Mutating a minibinder against a bacterial YchJ-like protein

A tryptophan on one of the target's helices is the landmark of this site, which runs from that helix across neighbouring β-strands. The target is a bacterial YchJ-like middle NTF2-like domain-containing protein, possibly just one domain of it, and the binder is a helical minibinder of 94 residues.

Target sequence: MPTETNGLCPCGSQKEYRDCCGRFLEKKALPPTAEALMRSRYTAYVKGDLDYLVETDFHEVDREATKAWMQSATFYRLEILKVYRGKALDKKGRIEFKAWYRDEEGEERIHHELSDFEKYKGRWYYSGGLAAT

Starting binder: QNALSKAQLDAIADRLLREAAPVLTDAQYGILKNQFKKAIQDMQQELKTGKKTSKYSNTAKGQIRRLQAIARKAVRIARRDRRRILGRDHHRRQ

A model of the two together, with the target as the first chain:
Amino acid sequence: MPTETNGLCPCGSQKEYRDCCGRFLEKKALPPTAEALMRSRYTAYVKGDLDYLVETDFHEVDREATKAWMQSATFYRLEILKVYRGKALDKKGRIEFKAWYRDEEGEERIHHELSDFEKYKGRWYYSGGLAAT
Amino acid sequence: QNALSKAQLDAIADRLLREAAPVLTDAQYGILKNQFKKAIQDMQQELKTGKKTSKYSNTAKGQIRRLQAIARKAVRIARRDRRRILGRDHHRRQ
Repeated sequence: MPTETNGLCPCGSQKEYRDCCGRFLEKKALPPTAEALMRSRYTAYVKGDLDYLVETDFHEVDREATKAWMQSATFYRLEILKVYRGKALDKKGRIEFKAWYRDEEGEERIHHELSDFEKYKGRWYYSGGLAAT
Repeated sequence: QNALSKAQLDAIADRLLREAAPVLTDAQYGILKNQFKKAIQDMQQELKTGKKTSKYSNTAKGQIRRLQAIARKAVRIARRDRRRILGRDHHRRQ
């Protein structure tokens, strides 16, 4: 994807989207780590890619309610605070992050979550989250 | 007559949402809020058309039970996540 203004990945990695989360959202590769998966799921929220969120969740997803939630939140910044395991050879990972968004009323909010990830049959999945605030 | 108004249903959903909020992430809260919106929309459509979309009756009692079931499922999922993350069940993955 050439670029809109600067073409940088929404996840804040400072890489071009097509060389970062775009590889995973466009099915060119699988995320090799829990962090890569987490960044790609954040980017999916930014871009409204519901199918990607469903495909990468270990658990069943309410598609209609999730789509409505995605449409009601405009995410604009991601900060990874801490990474526990989740490297290429691990089977489990945990990541604490903050994601800034504006809600439907225009209020700025911070989504602060401690998220679990697990590898199943060679693929990383989001497997649950806990509010860290 | 037996059915609650949309305003009454919205108020009940809002109360259930507030009660659940302490255990929910922002995403879980947003999803639950929209699950309530959809359920109430379906209830109103059922009253207009006479066609049921769920096992719950369109009486006030049935409408309340339908909203309560939605909230209980969301809280159950949130509690599962909390237990897994806080380590009470850290050796299990399902």

All structures and outcomes here were predicted by a model rather than measured, and real binding may differ.

The starting binder met the target in two patches. Its second helix lay against the target's Ala65, Ala68 and Trp69, with hydrogen bonds to target Tyr101 and Asp62. Its third helix covered the strands around target Leu114 and Leu130. Each variant was made from, and compared with, the best design so far, the incumbent.

1. With p.Gln94Arg, predicted binding was much weaker. Gln94, the binder's C-terminal residue, had no steady contact with the target, yet the arginine variant could not be placed with confidence. The mutation added positive charge to a tail already rich in arginine, but the contacts did not explain the loss.

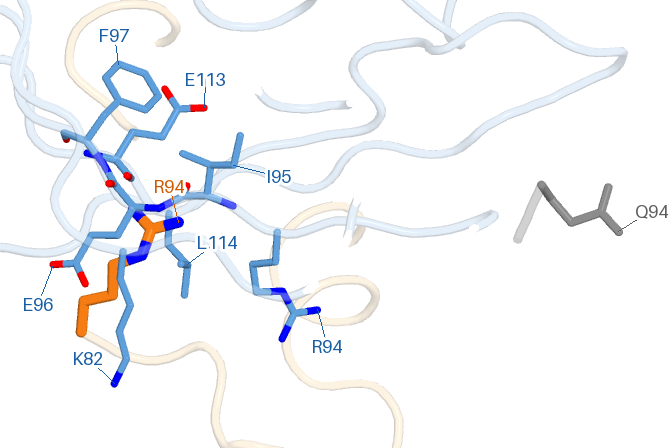
The p.Gln94Arg variant overlaid on the earlier pose near target Arg94, Glu96 and Glu113, with the old side chain in gray, the new one in orange and target residues in blue. Each close-up shows one of several predicted models, with close polar atoms joined by dashes; the text goes by what most predictions agree on, which may be fewer bonds.

2. The pair p.Thr25Asn/p.Lys38Arg came out far behind in the prediction. Binder Thr25, in the loop before helix 2, had rested on target Glu113, Leu130 and Ala131, while Lys38 in that helix had touched target Glu64. No reliable pose emerged. Asparagine lacks threonine's branched shape and methyl group, which may have mattered beside the leucine, but either mutation could have been responsible.

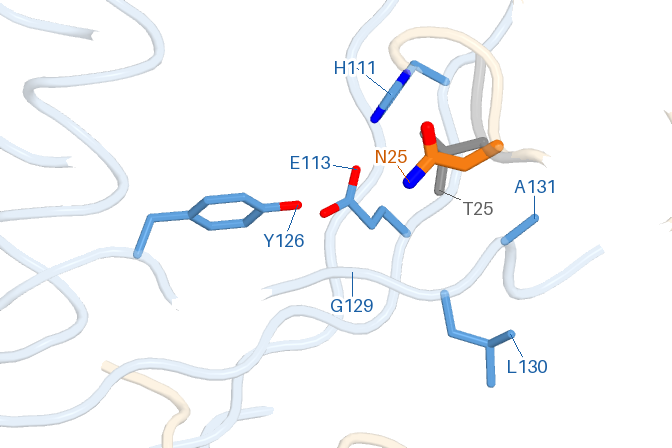
The p.Thr25Asn mutation superposed on the earlier pose, with target Glu113, Leu130 and Ala131.

3. The mutation p.Arg84Gly was strongly disfavored by the calculation. Arg84, in binder helix 3, had formed a hydrogen bond to the backbone of target Ser127, and without it the binder's placement became uncertain. Glycine both removes the side chain and tends to loosen a helix, so the cost may have extended to neighbouring residues.

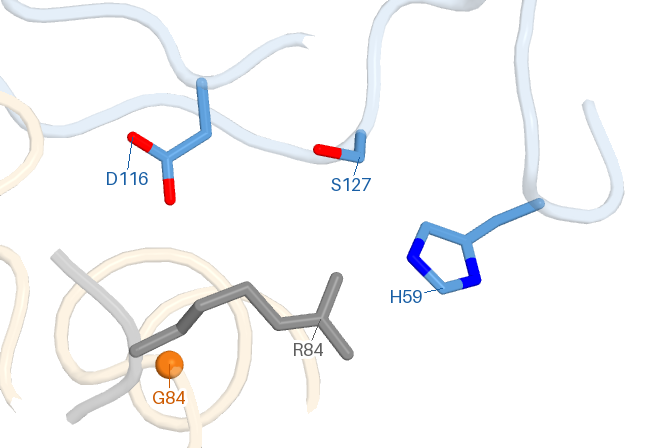
The p.Arg84Gly mutation laid onto the earlier pose, beside target His59, Asp116 and Ser127.

4. For p.Asp26Glu, predicted binding was far weaker. Asp26, at the start of binder helix 2, had hydrogen-bonded to target Tyr101 and lain against both that ring and target His111. Glutamate kept the charge but gave no dependable complex. One extra methylene may have pushed the carboxylate out of position, suggesting that charge alone was not enough here.

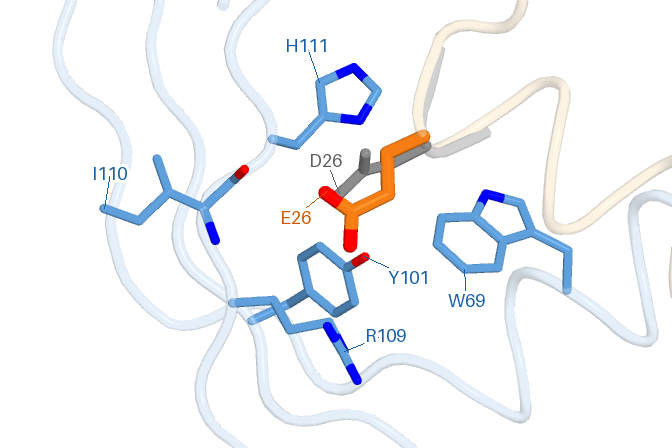
The p.Asp26Glu mutation overlaid on the earlier pose, among target Trp69, Tyr101 and His111.

5. Introducing p.Ile85Asp put the binder far behind in the prediction. Ile85 of binder helix 3 had nestled among target Arg94, Leu114, Asp116, Gly129 and Leu130, its backbone hydrogen-bonded to that arginine. The variant found no convincing pose. Aspartate probably suited this spot poorly because it brought a charge against the leucines and close to another aspartate.

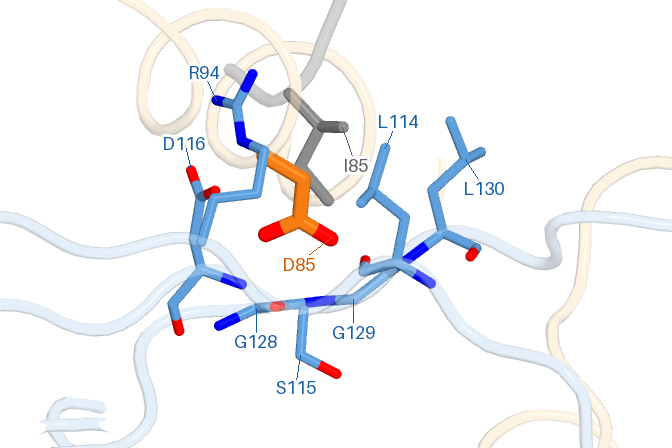
The p.Ile85Asp mutation superposed on the earlier pose, with target Arg94, Leu114, Asp116 and Leu130.

6. The p.Gln35Arg variant was disfavored by the calculation. Gln35, in binder helix 2, had hydrogen-bonded to target Asp62 and packed against it and target Ala65. Arginine kept the packing and replaced the hydrogen bond with a salt bridge. An ion pair need not repay the cost of stripping water from its charges and ordering a long side chain, which may be why the amide did better.

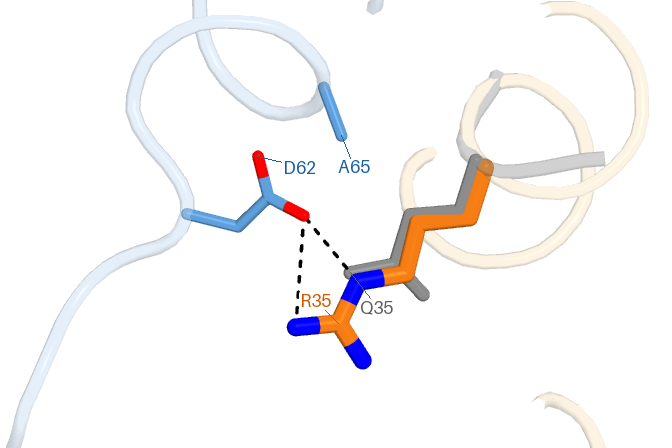
The p.Gln35Arg mutation beside target Asp62 and Ala65.

7. Together, p.Lys38Val/p.His91Asp made predicted binding much weaker. Binder Lys38 had leaned on target Glu64, whereas His91 in the binder's tail had no lasting partner. The new complex was too uncertain to assign contacts. Valine is short, uncharged and a poorer helix former than lysine, but its effect could not be separated from that of the tail mutation.

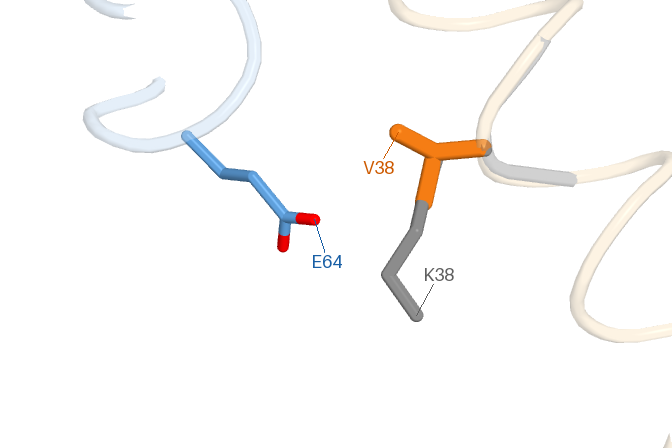
The p.Lys38Val mutation laid onto the earlier pose, next to target Glu64.

8. The combination p.Arg80Met/p.Arg84Phe fell far behind in the prediction. In binder helix 3, Arg80 had only grazed target His59, while Arg84 had bonded to the backbone of target Ser127. No trustworthy pose remained. Phenylalanine, like glycine earlier, offers no side-chain hydrogen bond, so losing Arg84 was a plausible cause, although the methionine may have contributed.

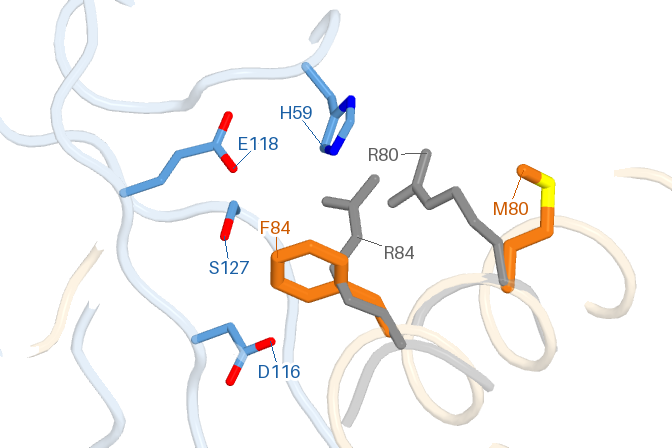
The p.Arg80Met/p.Arg84Phe pair overlaid on the earlier pose, with target His59, Glu118 and Ser127.

9. With p.Asp26Ser/p.Asp81Asn, the design was heavily disfavored by the calculation. Binder Asp26 had hydrogen-bonded to target Tyr101, and Asp81 in binder helix 3 to the backbone of target Gly129. Both replacements can still form hydrogen bonds, but the binder could no longer be reliably positioned. The geometry or charge of either carboxylate may have been needed.

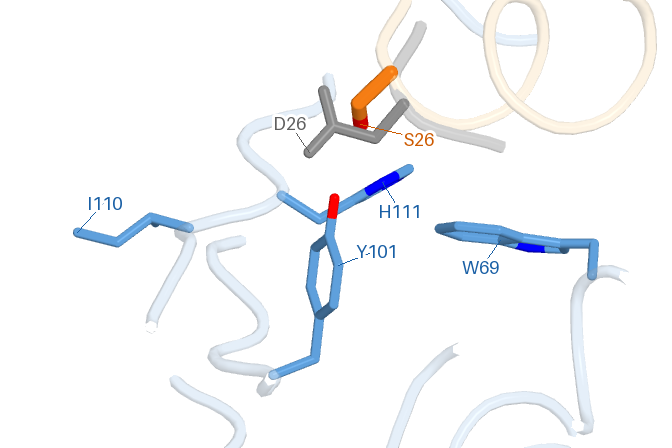
The p.Asp26Ser mutation superposed on the earlier pose, near target Trp69, Tyr101 and His111.

10. On its own, p.Asp81Glu gave much weaker predicted binding. Binder Asp81 had sat against target Gly128 while bonding to the backbone of Gly129, and the glutamate variant had no well-defined pose. Glycines let a partner come close to the main chain, so a longer side chain may have overshot. The starting design remained the incumbent.

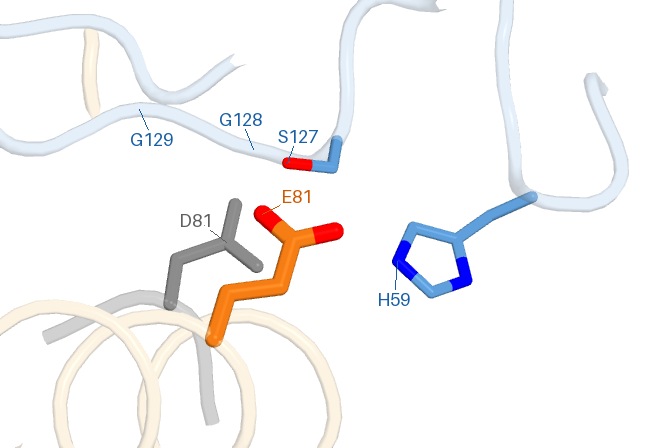
The p.Asp81Glu mutation with target Ser127, Gly128 and Gly129.

11. The mutation p.Asn34Met came out ahead in the prediction, and this variant became the incumbent. Asn34, in binder helix 2, had touched target Ala65 and Ala68. Methionine kept those contacts and also reached target Trp69. Alanine methyl groups and an indole make a largely nonpolar surface, which probably suited a flexible, hydrophobic side chain better than a short amide.

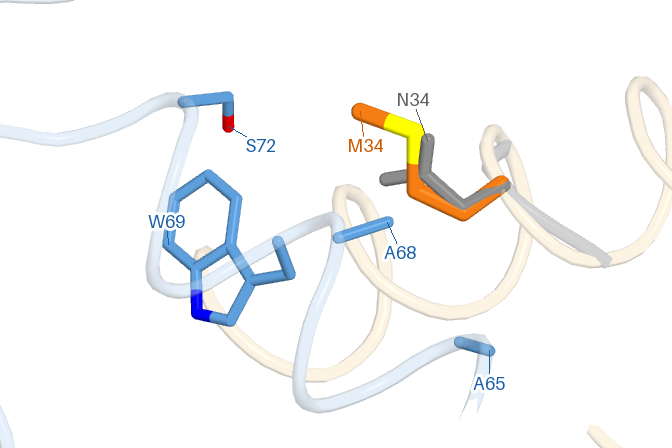
The p.Asn34Met mutation beside target Ala65, Ala68 and Trp69.

12. At the same position, p.Met34Tyr made predicted binding stronger again and was carried forward. Tyrosine stayed on target Ala65 and Ala68 but exchanged Trp69 for Glu64. Its neighbours adjusted: binder Asp26 gained contact with target Trp69 as binder Ile31 lost it, and binder Lys38 left target Glu64. The gain may have come from a broad ring covering the alanines, since touching the tryptophan from here proved dispensable.

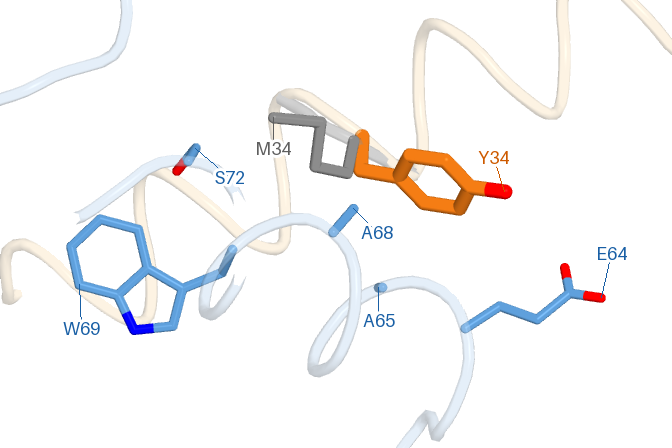
The p.Met34Tyr mutation with target Glu64, Ala65, Ala68 and Trp69.

13. The pair p.Leu24Gly/p.Ile85Gln was strongly disfavored by the calculation. Binder loop residue 24 only brushed target Ala131, before and after. Gln85, however, lost the isoleucine's packing and backbone hydrogen bond, merely skimming target Arg94, Asp116 and Leu130, and binder Leu86 came off that leucine too. As with aspartate, this suggested a need for hydrophobic bulk at binder position 85, though the glycine may also have loosened its loop.

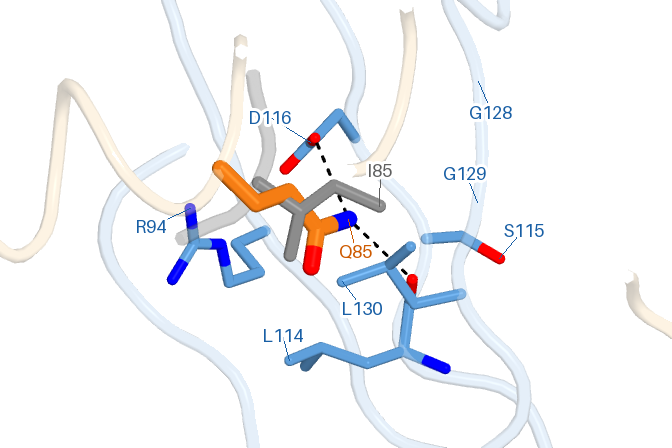
The p.Ile85Gln mutation among target Arg94, Leu114, Asp116 and Leu130.

14. With p.Gln35Lys, the variant came out behind the incumbent in the prediction. Binder Gln35 had hydrogen-bonded to target Asp62 and touched Ala65, whereas lysine packed against both and formed a salt bridge to the aspartate. This echoed the arginine result and supported the inference that a neutral amide fitted here better than a long cation.

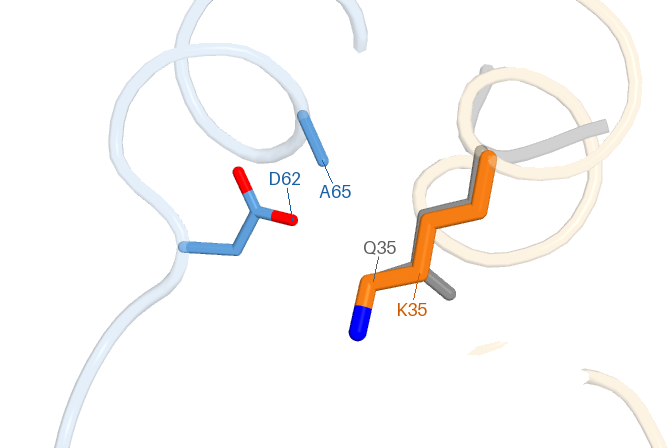
The p.Gln35Lys mutation next to target Asp62 and Ala65.

15. The combination p.Val23Ile/p.Ala27Pro was favored by the calculation and became the incumbent. Residue 23, in binder helix 1, made no steady target contact in either form. Binder Ala27 had touched target Trp69, and proline added target His111. Proline is well tolerated in a helix's first turn, as here in helix 2, and packs well against aromatic rings. That made it the likelier contributor, but neither mutation was tested alone.

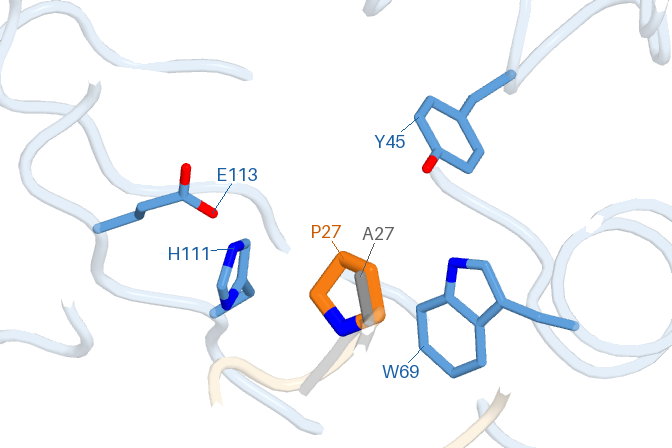
The p.Ala27Pro mutation with target Tyr45, Trp69 and His111.

16. After p.Pro27Gln, predicted binding was weaker, so the proline stayed. Glutamine retained contact with target Trp69 and gained a hydrogen bond to Tyr45 but lost His111, while binder Ile31 parted from target Thr66. The new bond apparently did not compensate for the lost packing or for proline's rigidity.

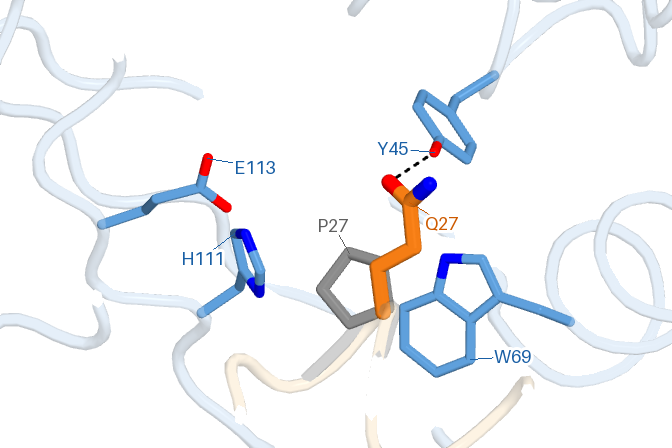
The p.Pro27Gln mutation beside target Tyr45, Trp69 and His111.

The best design overall was variant 15, which carried p.Val23Ile/p.Ala27Pro/p.Asn34Tyr relative to the start. Its predicted binding was much stronger than the starting binder's, and its interface was modelled with confidence.

Final binder: QNALSKAQLDAIADRLLREAAPILTDPQYGILKYQFKKAIQDMQQELKTGKKTSKYSNTAKGQIRRLQAIARKAVRIARRDRRRILGRDHHRRQ

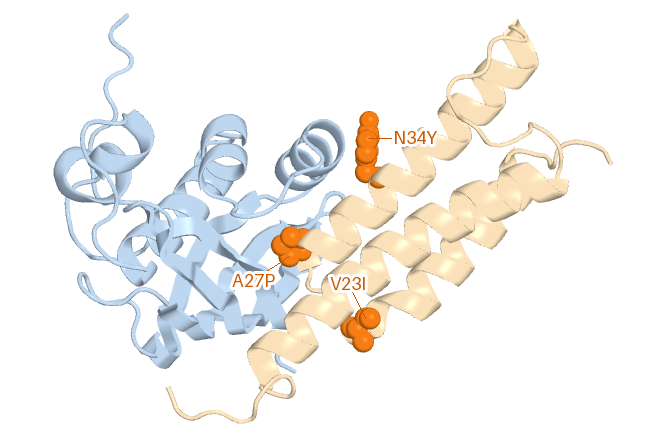
The whole final complex, with the target in pale blue, the binder in pale orange and the side chains that differ from the start as orange spheres.

Around the target's Trp69 helix, the predictions favored close packing supported by well-placed hydrogen bonds. At binder position 34, methionine did better than asparagine and tyrosine better still, covering target Ala65 and Ala68 and, in the final model, hydrogen-bonding to Glu64. Proline was preferred to glutamine at binder position 27, against target Trp69 and His111. The favored polar partners were a short aspartate at 26 for target Tyr101 and a neutral glutamine at 35 for target Asp62. Binder Thr25 and Ile31 added packing, although neither was tested alone.

On the target's strands, the predictions favored keeping binder Ile85 against target Leu114 and Leu130, with binder Asp81 and Arg84 bonded to the target's backbone. Binder Arg82 and Leu86, never varied, also rested on Leu130. The changes to avoid, by these calculations, were polar residues at binder position 85, glutamate at 26 or 81, removal of Arg84, and a long cation at 35, even when it made a salt bridge.